A methionine sat among the strand residues of this binding site, flanked by hydrophobic side chains and, farther out, by charged ones. It belonged to our target, a SecB-like chaperone from Propionibacteriaceae.

The target sequence was: MSEMDLRMKAARVAGQADLRDIRTAALHAEVDFPPQPGSNLGYDLDSNFEFALPQDEGDLTVVMGQYTASLSVKEGDEKKEFARLGFTLMALYEVGTPQGDAFSHEELEAFVRTSGQFALYPYARETMSMLTTRLGVPNLTLPVLRVALDKDEVQRALD

We began from this 68-residue minibinder: RLRIGAAPGGEASPLGQIFGARMLIEAERDPKKKAELRQALREIAEEFKNDPDPEVRQEVRNSLRFLQ

The two are predicted to dock like this:
Amino acid sequence: MSEMDLRMKAARVAGQADLRDIRTAALHAEVDFPPQPGSNLGYDLDSNFEFALPQDEGDLTVVMGQYTASLSVKEGDEKKEFARLGFTLMALYEVGTPQGDAFSHEELEAFVRTSGQFALYPYARETMSMLTTRLGVPNLTLPVLRVALDKDEVQRALD
Amino acid sequence: RLRIGAAPGGEASPLGQIFGARMLIEAERDPKKKAELRQALREIAEEFKNDPDPEVRQEVRNSLRFLQ
Repeated sequence: MSEMDLRMKAARVAGQADLRDIRTAALHAEVDFPPQPGSNLGYDLDSNFEFALPQDEGDLTVVMGQYTASLSVKEGDEKKEFARLGFTLMALYEVGTPQGDAFSHEELEAFVRTSGQFALYPYARETMSMLTTRLGVPNLTLPVLRVALDKDEVQRALD
Repeated sequence: RLRIGAAPGGEASPLGQIFGARMLIEAERDPKKKAELRQALREIAEEFKNDPDPEVRQEVRNSLRFLQ
């Protein structure tokens, strides 16, 4: 299947999808030591997305985003981790046509792997900002958003 | 990284299956479809009740309470 076919299937679903709810299923944060003021900080973000599709061609679809970040102090070429953050967000979509026709599993999968997961990113950015603020560490919202959210869009633009 | 979790045959983690099923059950309005989803969660909980990850085992226990 071509990438264009995948994107067309996802777009058909996205035009009929309504984001009904977002929930936090898990939230954790651990700080080993506070960084010194003015320290050169870095982070490593990882994300993983899963979804649940109803078997009976129902009109509900769930996307799960698992996000983890490792925060480090950089001194020269060395990195020392000082904090670990993580959270799991769940998005509930209502998906269906006005006629009540169901989308195929292929169409729903295309949606959740592309547009569906992107709806989570503003919430993930806010959750990361809230966690870093609560821990008293520098806010890391903007770089995380650009790296994590734009990868597929940047690749498409470069094609 | 993108992972796909779907029933049947997806690569969904045990936690993804548990959390997804519970959220679908709460949102479903059709009593017949809701009962089918509740049965699916029972099967998921049975499948992972002895999972080596203690977080998974805890969510299995939470799911059994949720189903009561």

All structures and binding outcomes here were computed, and none was measured. The methionine was the target's Met90, and the binder's first helix lay across it. Each variant was compared with the baseline, the best design up to that point. Mutations always refer to the binder.

We started with glutamate in place of Ser13, which hydrogen-bonded to the target's Glu50, and methionine in place of Glu26, which formed a salt bridge with the target's Arg23. This variant was far inferior by the score, with no reliable binding pose. Charge repulsion at Glu50 or loss of the bridge could have been responsible.

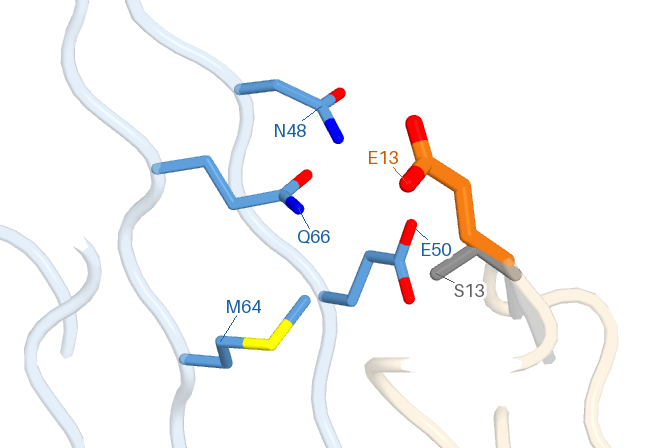
Glutamate in place of Ser13, overlaid on the earlier pose near target Glu50 and Gln66, with the old side chain gray, the new orange and target residues blue. Throughout, dashed lines are the polar contacts of just the one model drawn; the description keeps to bonds found in a majority of the models.

Next came arginine in place of Leu2, which had no stable contact, and glutamate in place of Phe19, which rested on the target's Ala25 and Met90. Binding was predicted to be much weaker, and no convincing complex emerged. A carboxylate may have suited that greasy patch poorly.

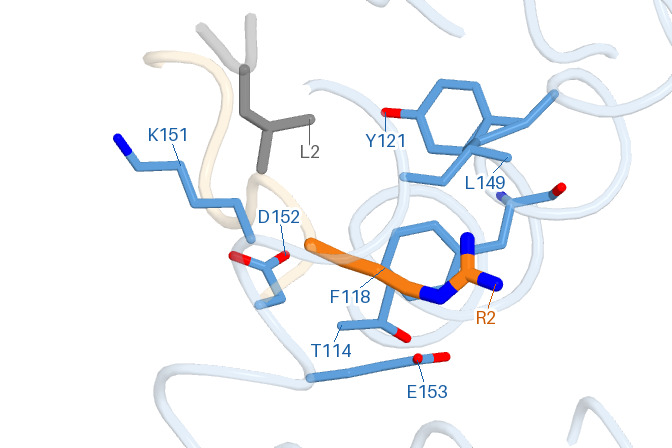
Arginine in place of Leu2, overlaid on the earlier pose near target Phe118 and Tyr121.

Threonine in place of Ser13, the partner of target Glu50, was then paired with tryptophan in place of Phe19, over target Met90. By the score, the pair was far inferior, and its placement was uncertain. Both mutations conserved the chemistry but added bulk, so crowding was plausible.

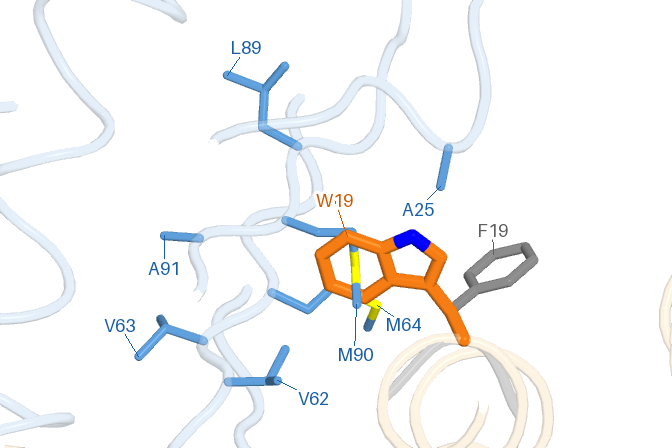
Tryptophan in place of Phe19, overlaid on the earlier pose near target Ala25, Met64 and Met90.

Another variant had glutamate in place of Arg3, which grazed the target's Phe51, and phenylalanine in place of Leu24, which lay against its Ala52, Leu60 and Val62. It was predicted to bind far more weakly. With no dependable pose, the charge reversal and the larger ring both remained suspects.

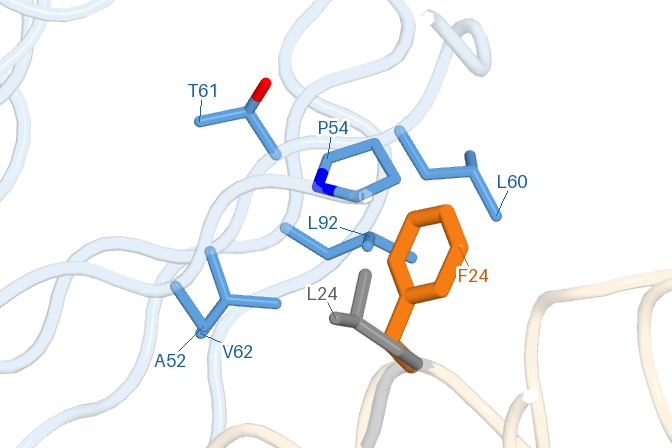
Phenylalanine in place of Leu24, overlaid on the earlier pose near target Ala52, Leu60 and Val62.

Then we had alanine in place of Gly20, a helix residue that only brushed the target's Ala52, Val62 and Met90. It was predicted to bind more tightly and became the baseline. The methyl group reached target Met64, and binder Lys33 gained a hydrogen bond to the backbone of target Glu57. Alanine probably filled empty space while steadying the helix.

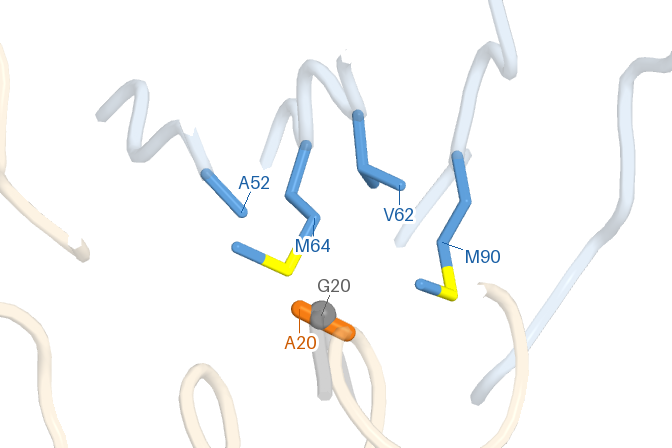
Alanine in place of Gly20, with target Ala52, Val62, Met64 and Met90.

Tyrosine in place of Leu24, which touched target Leu60 and Val62, came with leucine in place of Glu26, the partner of target Arg23. The result was inferior by the score. Tyrosine hydrogen-bonded to the backbone of target Ala52 and Leu60, but the salt bridge gave way to simple packing, and the contacts just gained by binder Ala20 and Lys33 vanished. The ring may have nudged the helix aside.

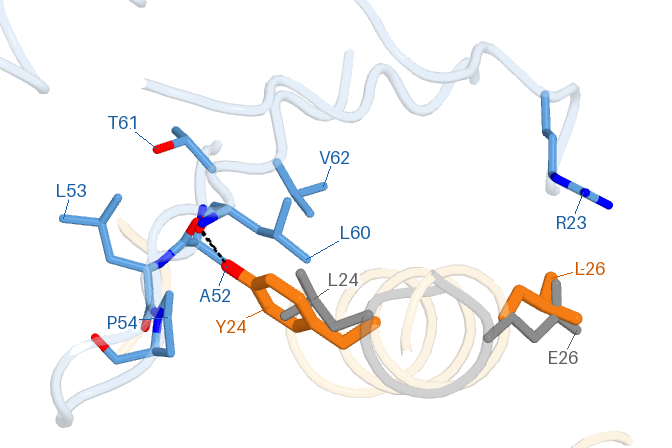
Tyrosine in place of Leu24 and leucine in place of Glu26, with target Arg23, Ala52, Leu60 and Val62.

The following variant carried arginine in place of Met23, aspartate in place of Ala27 and arginine in place of Lys33. On the target, Met23 had nestled among Asp21, Arg23, Val62, Met90 and Leu92, Ala27 had touched Leu92, and Lys33 had bonded to Glu57. Predicted binding was far weaker, with no trustworthy pose. Burying charges against hydrophobic residues was a likely cost.

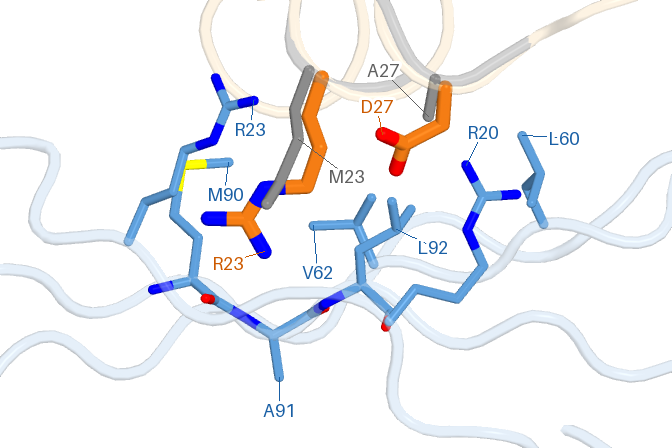
Arginine in place of Met23 and aspartate in place of Ala27, overlaid on the earlier pose near target Arg23, Met90 and Leu92.

Glycine in place of Ala20, which contacted target Met64, was combined with phenylalanine in place of Glu28, which lay on target Leu60 near Asp59. This was far inferior by the score and found no settled pose. Since the starting design had docked with Gly20, suspicion fell on the phenylalanine, although the contacts did not explain why.

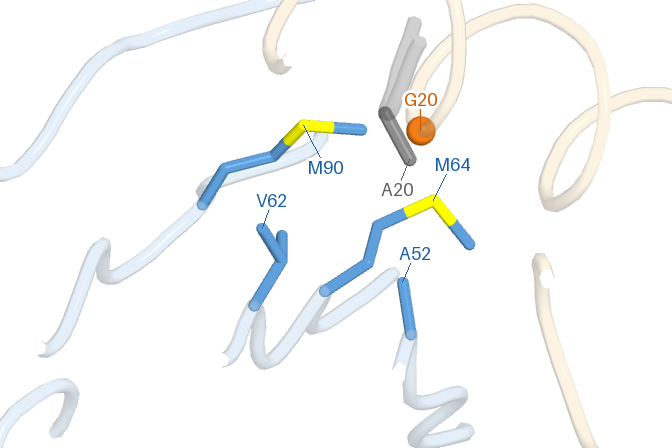
Glycine in place of Ala20, with target Ala52, Val62, Met64 and Met90.

Phenylalanine in place of Leu24, over target Leu60 and Val62, now appeared alone. It was predicted to bind more weakly. The ring additionally reached target Ala52 and Thr61, yet binder Ala20, Ala27 and Lys33 lost contacts. As with tyrosine, local bulk seemed to disturb the fit elsewhere.

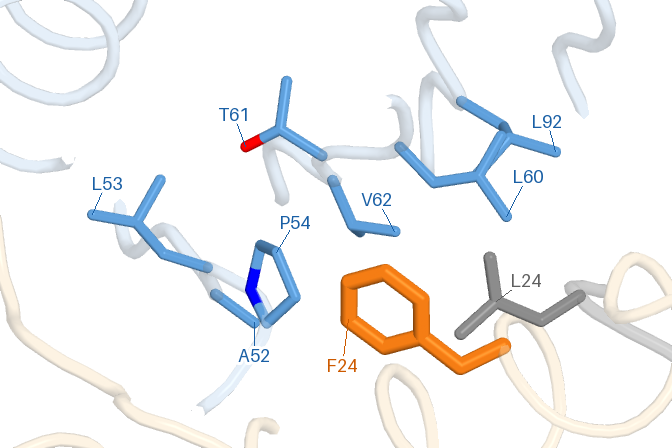
Phenylalanine in place of Leu24, with target Ala52, Leu60, Thr61 and Val62.

We then turned to leucine in place of Ile4, a strand residue against target Ala52, and glutamine in place of Glu59, which made no lasting contact. The pair was superior by the score, and both were carried forward. Leucine kept the same partner, glutamine stayed off the interface, and binder Arg1 gained packing against target Gln55. The contacts offered little explanation.

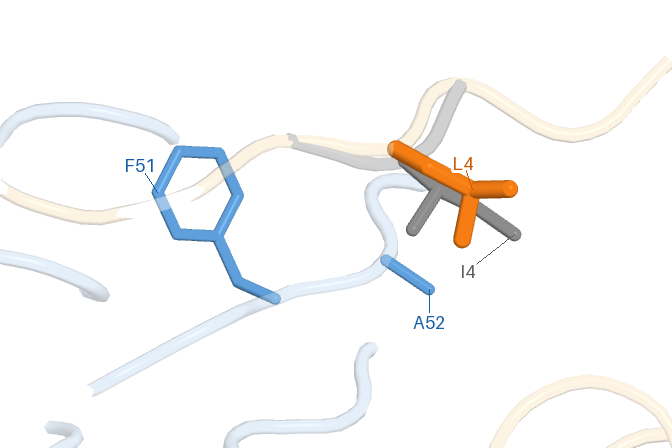
Leucine in place of Ile4, with target Phe51 and Ala52.

Serine in place of Pro8, whose backbone hydrogen-bonded to target Arg113, accompanied arginine in place of Phe19, on target Ala25 and Met90. Tighter binding was predicted, so both entered the baseline. Ser8 only skimmed Arg113, but binder Ala7 took over the bond and packed against target Phe49. Arg19 retained the ring's partners. Removing proline may have freed the loop, while arginine's long stem, unlike glutamate or tryptophan, could perhaps pack flexibly with its charge exposed.

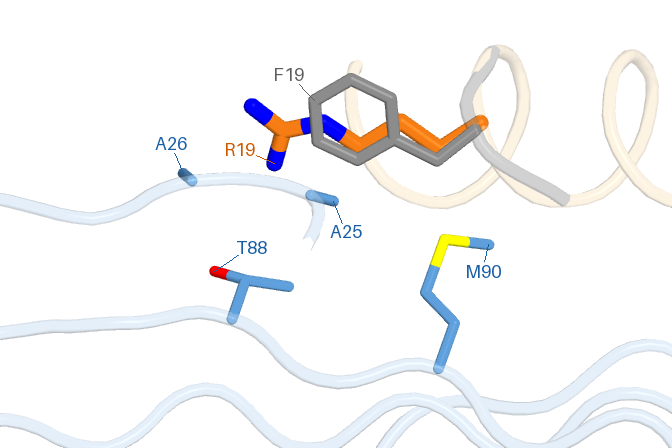
Arginine in place of Phe19, with target Ala25, Ala26, Thr88 and Met90.

Next was lysine in place of Gly5, whose backbone paired with target Phe51, plus methionine in place of Glu26, bridged to target Arg23. The score rated this variant inferior. Lysine preserved the pairing and formed a salt bridge with target Glu109, but methionine hardly reached Arg23. The new bridge may not have repaid the lost one.

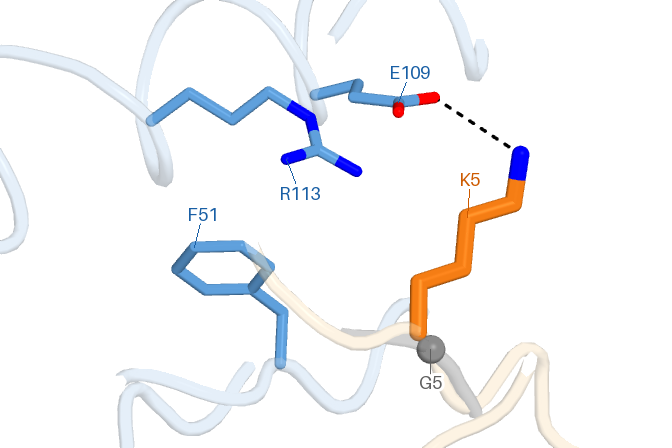
Lysine in place of Gly5, with target Phe51, Glu109 and Arg113.

Glycine in place of Ala12, which leaned on target Glu50, was tested with arginine in place of Met23, seated among target Val62, Met90 and Leu92. The variant was predicted to bind much more weakly and could not be placed reliably. Again, a partly buried arginine beside the target's own Arg23 was a plausible cause, though glycine may also have loosened the loop.

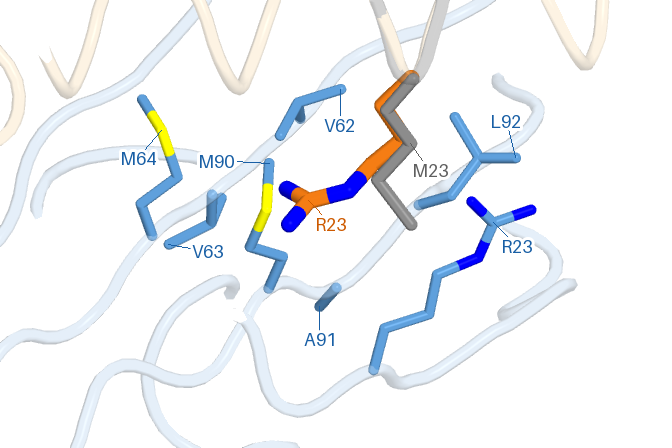
Arginine in place of Met23, overlaid on the earlier pose near target Arg23, Val62, Met90 and Leu92.

Then came aspartate in place of Arg1, serine in place of Ala6 and isoleucine in place of Ala20. The old residues had contacted target Gln55, Arg113, and Val62 with Met64, respectively. This combination was superior by the score and became the baseline. Asp1 scarcely touched Gln55, Ser6 kept the backbone bond to Arg113, and Ile20 spread across target Glu50, Phe51, Ala52, Val62, Met64 and Met90. Binder Arg19 also reached Met64. Fuller packing at position 20 was the likeliest reason, though it was not isolated.

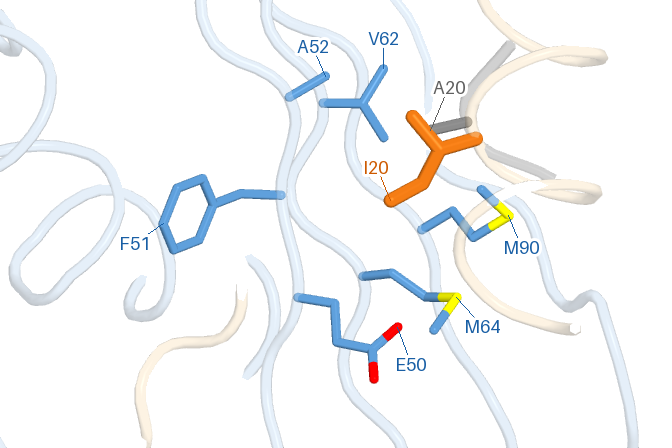
Isoleucine in place of Ala20, with target Glu50, Phe51, Ala52, Val62, Met64 and Met90.

Valine in place of Leu2, still without a stable contact, joined leucine in place of Ala27, against target Leu92. Predicted binding became far weaker. Valine grazed target Ala52 and Gln55, while Leu27 lay on target Leu60 instead. Despite new contacts from binder Arg3 and Lys33, Met23 lost some packing and Glu26 lost its bridge, suggesting that leucine had displaced the helix.

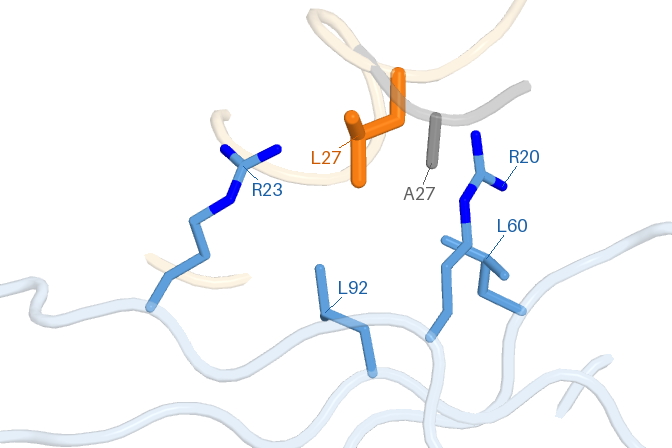
Leucine in place of Ala27, with target Arg20, Arg23, Leu60 and Leu92.

Glutamate in place of Asp1 altered a residue at the fringe of target Gln55. It was essentially level by the score, and the baseline stood. The contact remained marginal, so the extra length probably mattered little.

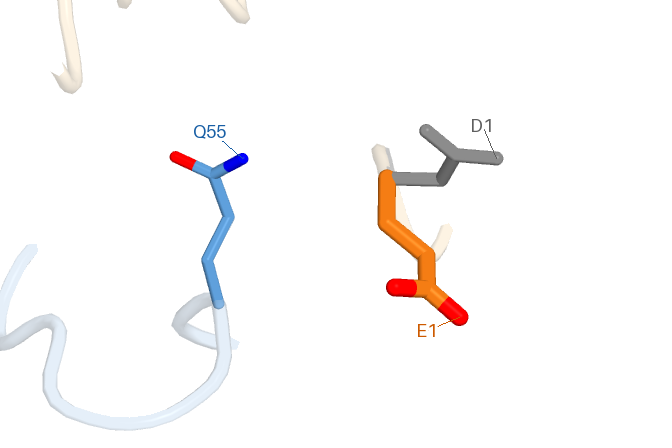
Glutamate in place of Asp1, with target Gln55.

The best design therefore carried Asp1, Leu4, Ser6, Ser8, Arg19, Ile20 and Gln59. It was predicted to bind far more tightly than the start, with a confidently modelled interface.

Its sequence was: DLRLGSASGGEASPLGQIRIARMLIEAERDPKKKAELRQALREIAEEFKNDPDPEVRQQVRNSLRFLQ

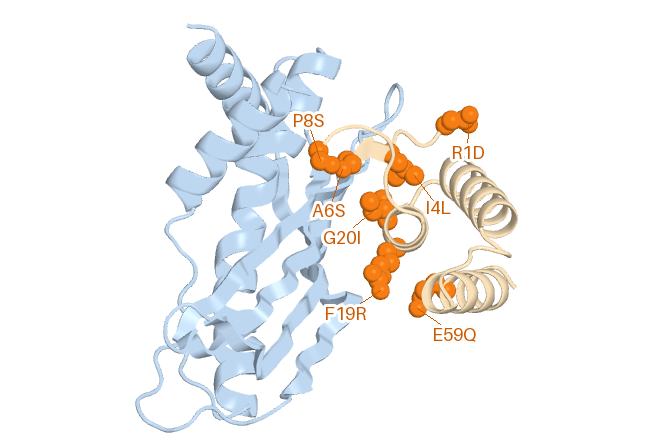
The final complex, with the target pale blue, the binder pale orange and side chains that differ from the start as orange spheres.

So what did this target want? The predictions favored a binder strand, around positions 3 to 7, pairing its backbone with the target's Phe49, Phe51 and Leu53, with Ser13 bonded to target Glu50. Beside it, they favored a helix covering the target's Val62, Met64, Met90 and Leu92. That helix did best with a long, flexible side chain at 19, a branched hydrophobic one at 20, methionine at 23, leucine at 24, a small residue at 27, and glutamate at 26 facing target Arg23. The things to avoid, mostly inferred from combined mutations, were aromatic rings at 24 or 28, charge at 23 or 27, extra bulk at 13 or 27, glutamate or tryptophan at 19, and loss of the salt bridge at 26.